Student: What surface does this antibody Fv cover?

Tutor: A patch of strands and loops, plus a little helix, on an (S)-ureidoglycine aminohydrolase cupin domain-containing protein from Saccharomycetales. All structures and outcomes here are computed predictions, not measurements.

Student: The target is: MPMKYLSKAEGYDKLPAPVGPTSYLEDTMSSNADKDFQITSGFYKQVSGEPLVYTYGYDEMKVVLDVKGTVEISDEEGTKVYPQRGDVLYFKKGCTITFKAVEDDAYGYFWYCGRKSFGEI

The starting binder is: VH: QVQLVQSGAEVKKPGASVKVSCKGSGYTFTTSRMHWVRQAPGQRLEWIGEIKVKFGDTYYNQKFKGRVTLTVDISASTAYMELSSLRSEDTAVYYCARRDKEYYATRAFDVWGQGTLVTVSS VL: DVVMTQSPLSLPVTPGEPASISCRSSQSLLNGIGLSLLNWYLQKPGQSPQLLIYGASNRASGVPDRFSGSGSGTDFTLKISRVEAEDVGVYYCMQVSSYPITFGQGTKVEIK

Predicted complex (target, then binder):
């Protein structure tokens, strides 16, 4: 299959799988490559409440698809960023990142692509 | 009432192929992954592979690479496992098992088919 | 492959008494959110496996509270606080951290 197509209704519009009390993340596509070269993409939503603390087992890029209110993303060295729609982030394998939606009705919504197996968290 | 219903028992000779079906009902077939697991008499459970129903992407246990093919027919809500070049040691009960979206993080298989006995004898 | 080792392999029990099953993996099963990717199944005689415990410690829907799971990383335990006749069968741990997915040898629980 040379091309995989996922419509907005099948991907973007759906709430991803719950992976914590305030965090939703779900892989939607993978390449047909060997494990060391496989790329996997999906969607991630963070809502307010308990922040997501995540340790990356792989390299990953994110693009910010939508933000309501304030989203704070910080690394283990204390660097903090406040991304907006259209911003891009890179997460190095081995880093620990905190994703926080600050206000009660805040959220961040992301597409990501990582060098990882399908379903790897 | 989520169910996985498998095809009936098969008796095969060495060198033949078998195709086991697994029909899902009571849930949205395309939102899950289908796993296949076998159990030889007196042995532990052994994972064969999985298929992501939406795009048909497959992952196989390397032990079975080249002999197993997993497919789906979305319109029939049915998954298939075909095992070729059968040997006597392939005699086992073959199970399909789904992983639903709510088990995305824990990857648990929450619903299993009833099993299909495949007997390979000369 | 990740090797899963269960102990004991055979566990005769008297009804009403506790039972404990150990499962050890050859490598850590923790994922990026700190969850241990270890699930427990019961296969009753003549039946397909059924999910008991997911994520090392969470009971599946409909599983009685006499079943509990514990442990993290590489060492895991399933406990039955008071064994009942309906609890007989083979118990398997399953790791889902790495491909291929692998199971323990099974622990056969039976009434003595």
């Amino acid at each position: 299959m040379p091309m995989k197509y996922l419509s907005k209704a099948e991907g973007y519009d759906k709430l991803p799988a719950p992976v914590g009390p305030t965090s939703y993340l779900e892989d939607t596509m993978s390449s047909n490559a060997d494990k060391d070269f496989q790329i996997t993409s999906g969607f991630y939503k963070q809502v307010s409440g308990e922040p997501l603390v995540y340790t990356y087992g792989y390299d990953e890029m994110k693009v910010v698809l939508d933000v309501k209110g304030t989203v704070e993303i910080s690394d283990e060295e204390g660097t903090k960023v406040y991304p907006q729609r259209g911003d891009v982030l890179y997460f190095k394998k081995g880093c620990t990142i905190t994703f926080k939606a600050v206000e009660d009705d805040a959220y961040g919504y992301f597409w990501y692509c990582g060098r990882k197996s399908f379903g790897e968290i | 009432q989520v169910q996985l219903v498998q095809s009936g028992a098969e008796v095969k000779k060495p060198g033949a192929s078998v195709k086991v079906s697994c029909k899902g009902s009571g849930y949205t077939f395309t939102t899950s992954r289908m796993h296949w697991v076998r159990q030889a008499p007196g042995q532990r459970l052994e994972w064969i592979g999985e298929i992501k129903v939406k795009f048909g992407d497959t992952y196989y246990n390397q032990k079975f690479k080249g002999r197993v093919t997993l497919t789906v027919d979305i319109s029939a809500s049915t998954a298939y496992m075909e095992l070729s070049s059968l040997r006597s040691e392939d005699t086992a009960v073959y199970y399909c098992a789904r992983r639903d979206k709510e088990y995305y993080a824990t990857r648990a298989f929450d619903v299993w088919g009833q099993g299909t006995l495949v007997t390979v004898s000369s | 492959d990740v090797v899963m080792t269960q102990s004991p392999l055979s566990l005769p029990v008297t009804p009403g008494e506790p039972a404990s099953i150990s499962c050890r993996s050859s490598q850590s099963l923790l994922n990026g959110i700190g969850l241990s990717l270890l699930n427990w199944y019961l296969q009753k005689p003549g039946q397909s496996p059924q999910l008991l415990i997911y994520g090392a410690s969470n009971r599946a829907s409909g599983v009685p509270d006499r079943f509990s799971g514990s442990g993290s990383g590489t060492d895991f335990t399933l406990k039955i606080s008071r064994v009942e006749a309906e609890d007989v069968g083979v118990y398997y741990c399953m790791q889902v951290s790495s491909y291929p997915i692998t199971f323990g040898q099974g622990t056969k629980v039976e009434i003595k």

Tutor: H: and L: mark the binder's heavy and light chains; unprefixed residues are the target's. Numbering is sequential along each chain.

Student: H:Lys54 pairs with Glu10, H:Arg107 hydrogen-bonds to Gly119, and L:Ile33 touches Val19, Tyr54 and Ile121. Does swapping H:lysine 54 to arginine, H:arginine 107 to lysine and L:isoleucine 33 to leucine tighten binding?

Tutor: No, predicted binding is about as tight, so the parent sequence stays. These similar side chains keep their contacts, and H:Arg54 adds a hydrogen bond to Tyr5's backbone without evident benefit.

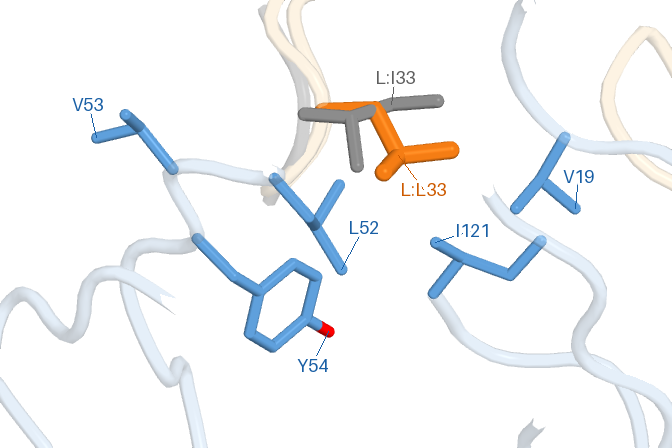
L:isoleucine 33 to leucine beside Val19, Tyr54 and Ile121, with the old side chain gray, the new orange and the target blue. These views use one predicted model apiece and draw its polar contacts as dashes; the text counts only contacts that most of the models share.

Student: L:Gly32 makes backbone hydrogen bonds with Thr55 and Ile121. Does L:glycine 32 to serine, with H:lysine 54 to arginine and L:isoleucine 33 to leucine, gain affinity?

Tutor: Yes, predicted affinity improves, and this becomes the parent sequence. Serine keeps both partners and adds packing against Tyr54, while arginine reaches Tyr5. Both may help, though neither is isolated.

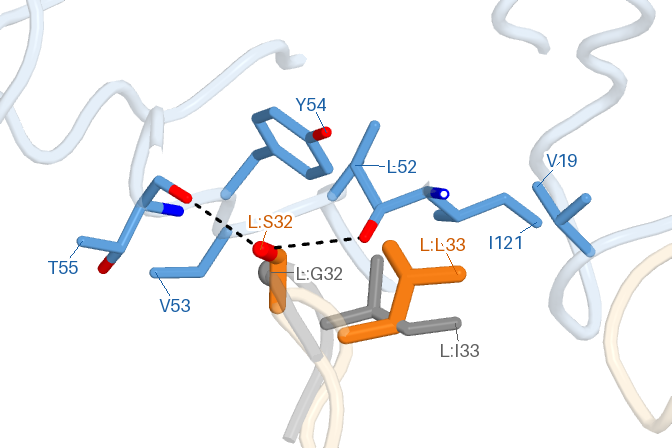
L:isoleucine 33 to leucine and L:glycine 32 to serine near Tyr54, Thr55 and Ile121.

Student: H:Arg33 rests on Phe118, and H:Lys101 pairs with Glu26. How stable is the complex with H:arginine 33 to glutamate, H:arginine 54 to threonine, H:lysine 101 to leucine and L:leucine 33 to histidine?

Tutor: Far less stable in the prediction, with no reliable binding geometry. Removing several positive charges while making a hydrophobic contact more polar may be too much together.

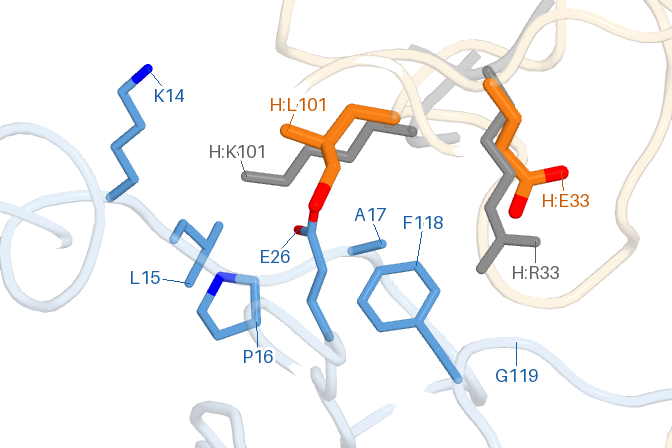
H:lysine 101 to leucine and H:arginine 33 to glutamate, with Glu26 and Phe118.

Student: H:Phe55 lies against Lys4, Tyr5, Leu6 and Met29, and H:Ala105 against Val19. Any benefit from H:phenylalanine 55 to tryptophan, H:alanine 105 to glutamate, L:serine 32 to methionine and L:leucine 33 to tryptophan?

Tutor: None; it's a large predicted liability. The binder's placement becomes uncertain, so crowding and a charge beside Val19 are only possible explanations.

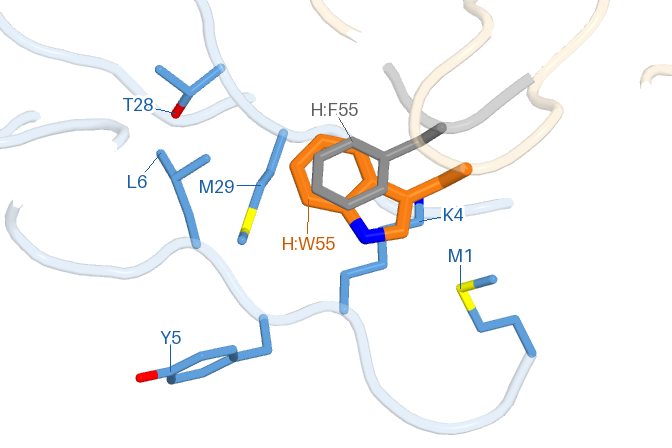
H:phenylalanine 55 to tryptophan near Lys4, Tyr5, Leu6 and Met29.

Student: H:Lys52 touches Phe118. Before I order H:lysine 52 to arginine, H:arginine 54 to lysine, L:serine 32 to glycine and L:leucine 33 to alanine, do they hurt?

Tutor: Yes, predicted binding suffers. H:Arg52 bonds to Thr28's backbone but approaches the positive Lys4, which loses its salt bridge with H:Asp57. Alanine also gives up Val19 and Ile121. Either could contribute.

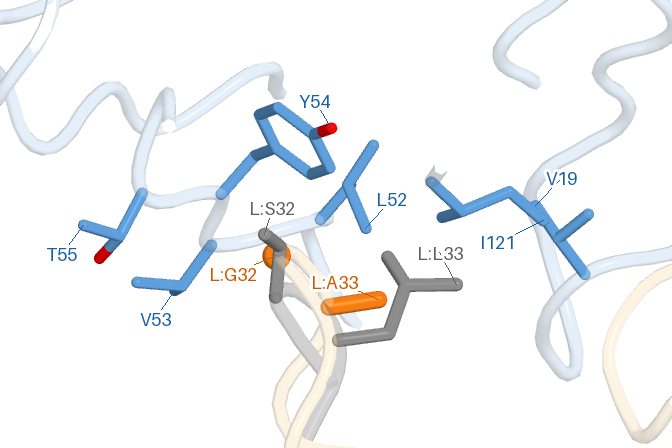
L:serine 32 to glycine and L:leucine 33 to alanine near Val19, Tyr54 and Ile121.

Student: H:Tyr104 hydrogen-bonds to Asp27. Does a variant with H:tyrosine 104 to phenylalanine, H:arginine 54 to lysine, H:phenylalanine 55 to tryptophan and L:serine 32 to threonine bind more tightly?

Tutor: No, less tightly, as modelled. Both new rings still pack, but the Asp27 hydrogen bonds vanish, and threonine loses Tyr54 and Thr55. The missing tyrosine hydroxyl is one plausible cause.

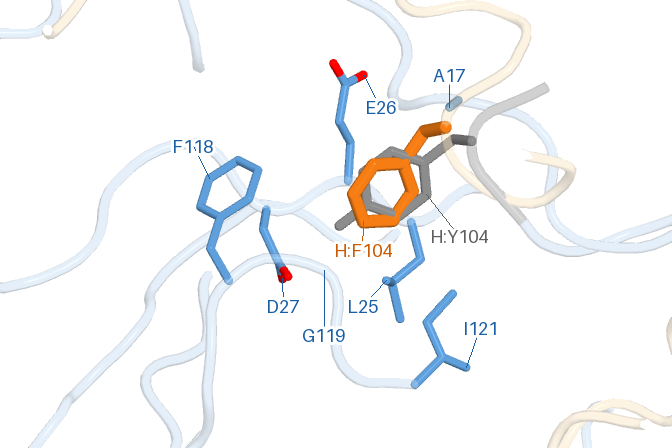
H:tyrosine 104 to phenylalanine near Leu25, Glu26 and Asp27.

Student: H:Asp57 pairs with Lys4, and H:Glu102 grazes Pro18. Do H:arginine 54 to isoleucine, H:aspartate 57 to tyrosine, H:glutamate 102 to phenylalanine and L:serine 32 to glutamine raise affinity?

Tutor: No, they reduce predicted affinity. Tyrosine reaches Lys4, Ser30 and Phe118, but that apparently cannot offset losing the Glu10 and Lys4 salt bridges and the Thr55 bond.

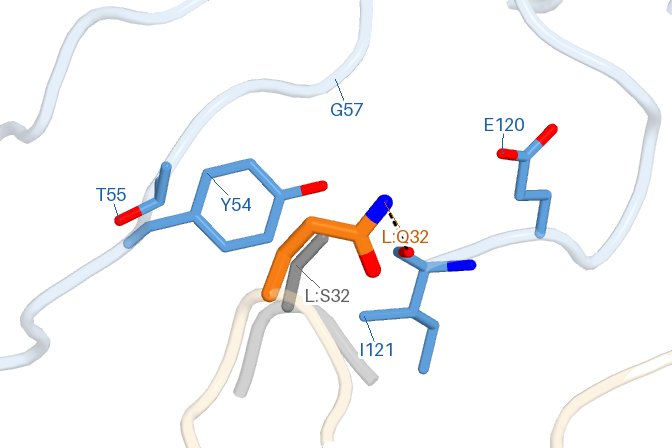
L:serine 32 to glutamine near Tyr54, Thr55 and Ile121.

Student: Back at the Phe118, Glu26, Gly119 and Val19 contacts, would H:arginine 33 to tyrosine, H:lysine 101 to arginine, H:arginine 107 to lysine and L:leucine 33 to isoleucine make the complex more or less stable?

Tutor: About equally stable, by prediction. Each replacement keeps its main partners, which probably explains the tolerance.

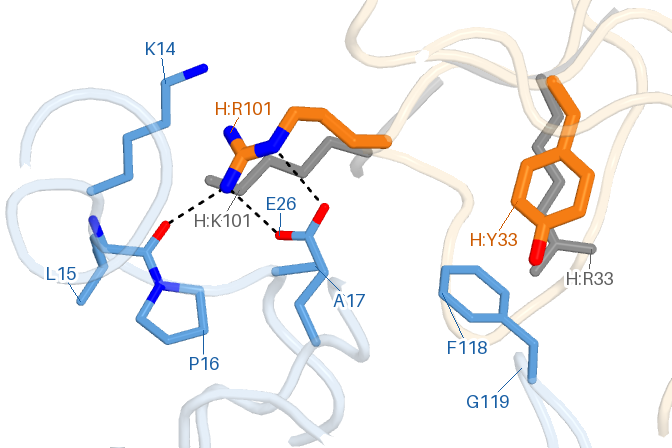
H:lysine 101 to arginine and H:arginine 33 to tyrosine, with Glu26 and Phe118.

Student: Any benefit from just H:lysine 52 to arginine, H:arginine 54 to lysine and L:serine 32 to glycine, at the Phe118, Glu10 and Tyr54 contacts?

Tutor: None; it's a predicted liability even with L:Leu33 intact. H:Arg52 again approaches Lys4 and the H:Asp57 salt bridge breaks, suggesting charge repulsion.

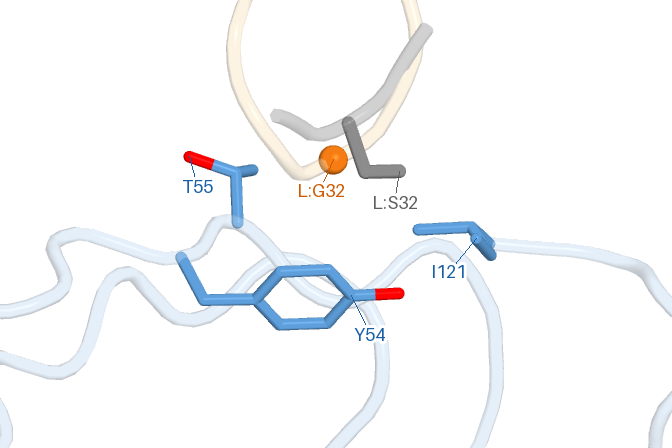
L:serine 32 to glycine near Tyr54, Thr55 and Ile121.

Student: Take the residues facing Glu10, Met29, Glu26 and Asp27. Would H:arginine 54 to tyrosine, H:phenylalanine 55 to aspartate, H:lysine 101 to methionine and H:tyrosine 104 to glutamine hurt?

Tutor: Yes, predicted binding suffers greatly, and no trustworthy arrangement emerges. Losing both well-packed rings along with the charged contacts probably removes too much.

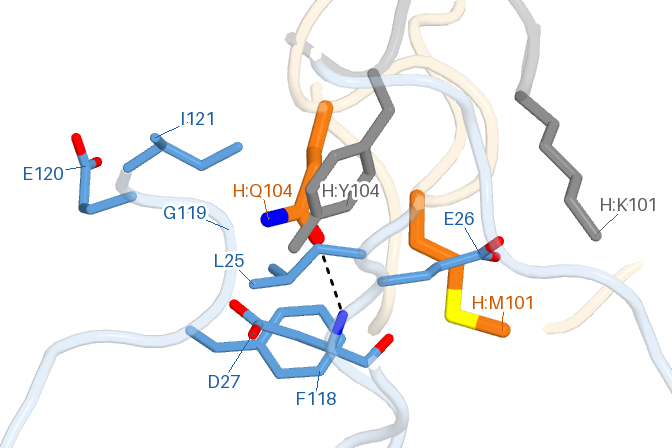
H:tyrosine 104 to glutamine and H:lysine 101 to methionine near Leu25, Glu26 and Asp27.

Student: At the Phe118, Glu10, Gly119 and Tyr54 contacts, do H:arginine 33 to tyrosine, H:arginine 54 to lysine, H:arginine 107 to glycine and L:serine 32 to glycine tighten binding?

Tutor: No, it's modelled as about equally tight. Tyrosine keeps Phe118, and the lost Gly119 bond seems dispensable. H:Lys54 and L:Gly32 are tolerated here, which further implicates H:Arg52 in the earlier losses.

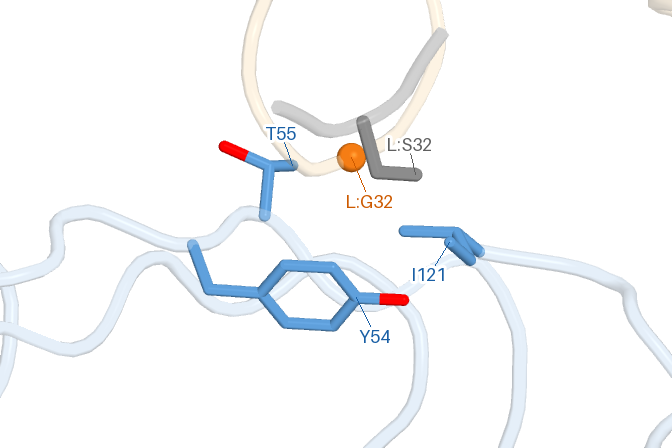
L:serine 32 to glycine beside Tyr54, Thr55 and Ile121.

Student: Where the parent sequence meets Phe118, Lys4, Glu26 and Tyr54, do H:lysine 52 to aspartate, H:aspartate 57 to proline, H:lysine 101 to arginine and L:serine 32 to glycine gain affinity?

Tutor: Yes, computed affinity improves, and all four enter the parent sequence. Aspartate keeps Phe118, proline nestles against Ser30 and Phe118, and arginine adds a bond to Pro16's backbone. H:Phe55 gains a backbone hydrogen bond with Lys4, and H:Tyr59 bonds to Gln38 and Phe118's backbone. Their loop may sit better, despite losing the Lys4 salt bridge.

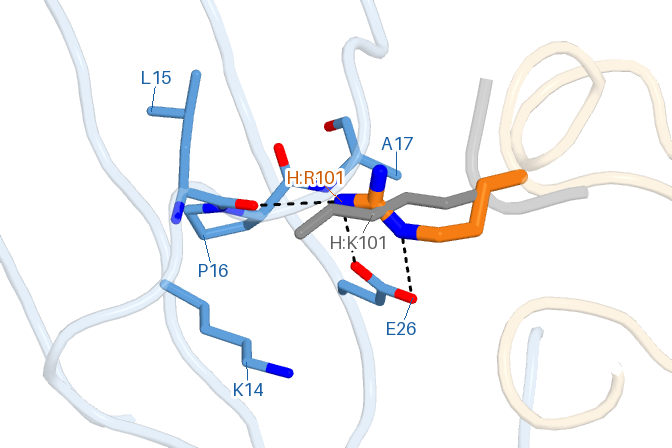
H:lysine 101 to arginine near Leu15, Pro16 and Glu26.

Student: L:Ser98 makes no lasting contact. How stable is the complex with L:serine 98 to glutamate, plus H:aspartate 52 to lysine and H:proline 57 to aspartate beside Phe118?

Tutor: Less stable, as predicted. The Lys4 salt bridge returns, but the new backbone bonds involving H:Phe55 and H:Tyr59 disappear. Glutamate makes no lasting contact either, so the heavy-chain pair probably matters most.

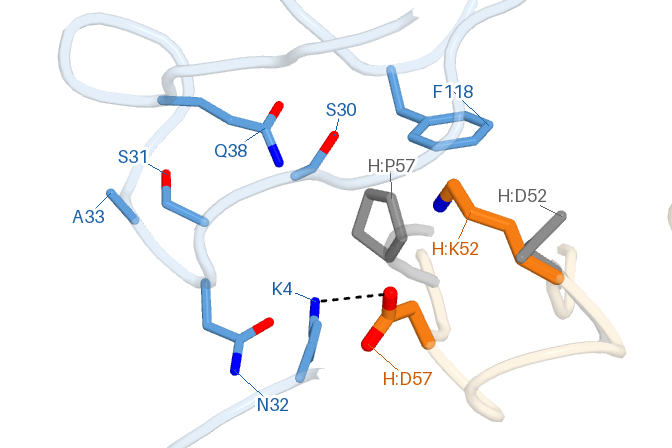
H:proline 57 to aspartate and H:aspartate 52 to lysine near Lys4, Ser30 and Phe118.

Student: Any benefit from H:proline 57 to aspartate, H:arginine 101 to tyrosine, H:alanine 105 to phenylalanine and L:glycine 32 to serine, at the Ser30, Glu26, Val19 and Thr55 contacts?

Tutor: None; it's a severe predicted liability. Phenylalanine packs widely around Val19, but tyrosine only brushes Glu26, and the proline packing and Thr55 bond go. Added hydrophobic contact apparently cannot compensate.

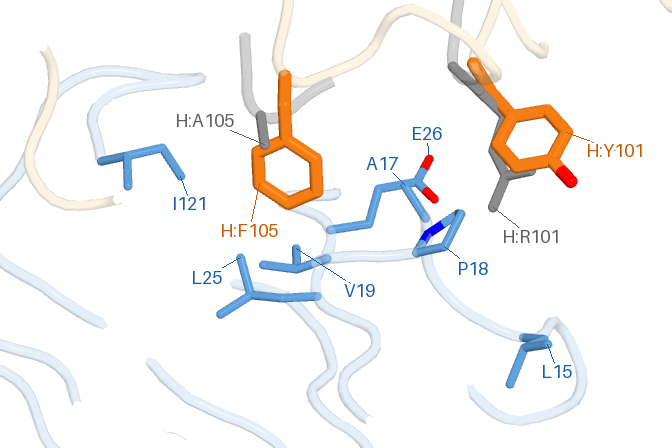
H:alanine 105 to phenylalanine and H:arginine 101 to tyrosine near Ala17, Val19 and Glu26.

Student: H:Arg33 touches Phe118, L:Tyr99 skims it, H:Arg101 pairs with Glu26, and H:Arg107 now grazes Gly119. Before I order H:arginine 33 to lysine, H:arginine 101 to leucine, H:arginine 107 to lysine and L:tyrosine 99 to serine, do they hurt?

Tutor: No, the prediction is essentially neutral. Leucine keeps only Ala17, while H:Lys107 bonds to Gly119. The Glu26 salt bridge therefore seems nonessential here.

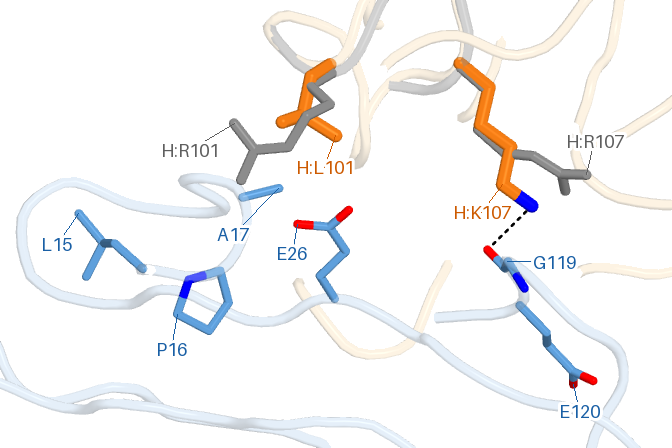
H:arginine 101 to leucine and H:arginine 107 to lysine, with Ala17, Glu26 and Gly119.

Student: H:Asp52 and H:Pro57 touch Phe118, and L:Leu33 now touches Leu52, Tyr54 and Ile121. Do H:aspartate 52 to tryptophan, H:proline 57 to asparagine and L:leucine 33 to phenylalanine tighten binding?

Tutor: No, predicted binding loosens. Each finds new partners, but phenylalanine leaves Ile121, and H:Phe55 and H:Tyr59 lose their hydrogen bonds. Extra bulk or the missing proline may unseat their loop.

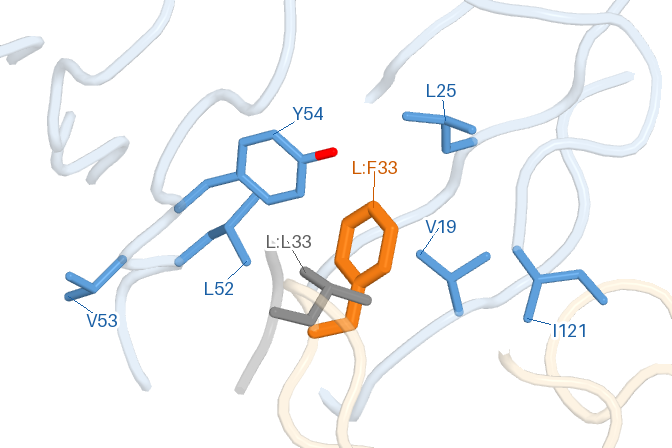
L:leucine 33 to phenylalanine near Val19, Leu25, Leu52 and Tyr54.

Student: H:Thr28 and L:Leu35 lack steady contacts, while H:Arg54 and H:Arg101 hold Glu10 and Glu26. Do H:threonine 28 to asparagine, H:arginine 54 to lysine, H:arginine 101 to threonine and L:leucine 35 to tyrosine raise affinity?

Tutor: No, computed affinity falls. Threonine keeps Ala17, but both salt bridges go, along with a bond from H:Tyr104 to Asp27. The losses may add up.

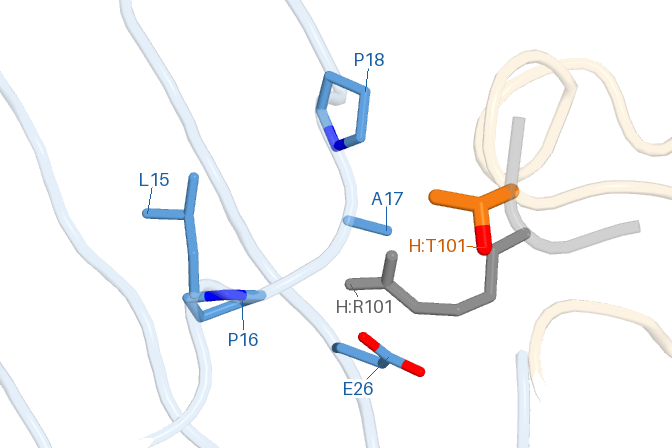
H:arginine 101 to threonine near Ala17 and Glu26.

Student: Which design comes out best?

Tutor: The one carrying H:Asp52, H:Arg54, H:Pro57, H:Arg101 and L:Leu33, predicted to bind better than the start: VH: QVQLVQSGAEVKKPGASVKVSCKGSGYTFTTSRMHWVRQAPGQRLEWIGEIDVRFGPTYYNQKFKGRVTLTVDISASTAYMELSSLRSEDTAVYYCARRDREYYATRAFDVWGQGTLVTVSS VL: DVVMTQSPLSLPVTPGEPASISCRSSQSLLNGLGLSLLNWYLQKPGQSPQLLIYGASNRASGVPDRFSGSGSGTDFTLKISRVEAEDVGVYYCMQVSSYPITFGQGTKVEIK

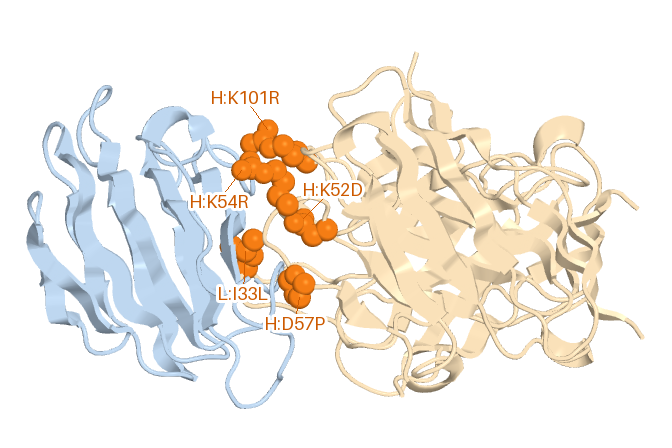
The final complex, target pale blue and binder pale orange, with side chains changed from the start as orange spheres.

Student: So what does this target want?

Tutor: The predictions favor aromatic anchors: H:Phe55 against Lys4 through Leu6, and H:Tyr104 bonding to Asp27. Around Phe118, they favor H:Asp52 and H:Pro57 together, supported by H:Tyr59. Arginines at H:54 and H:101 suit Glu10 and Glu26, though neither is indispensable. The hydrophobic patch around Tyr54 and Ile121 suits leucine or isoleucine at L:33, beside glycine or serine at L:32. H:33 and H:107 tolerate several replacements.

They disfavor arginine at H:52, near Lys4, and enlarging H:Ala105 or putting bulky residues at H:52, L:32 or L:33. Those warnings come from combined swaps, so each remains an inference.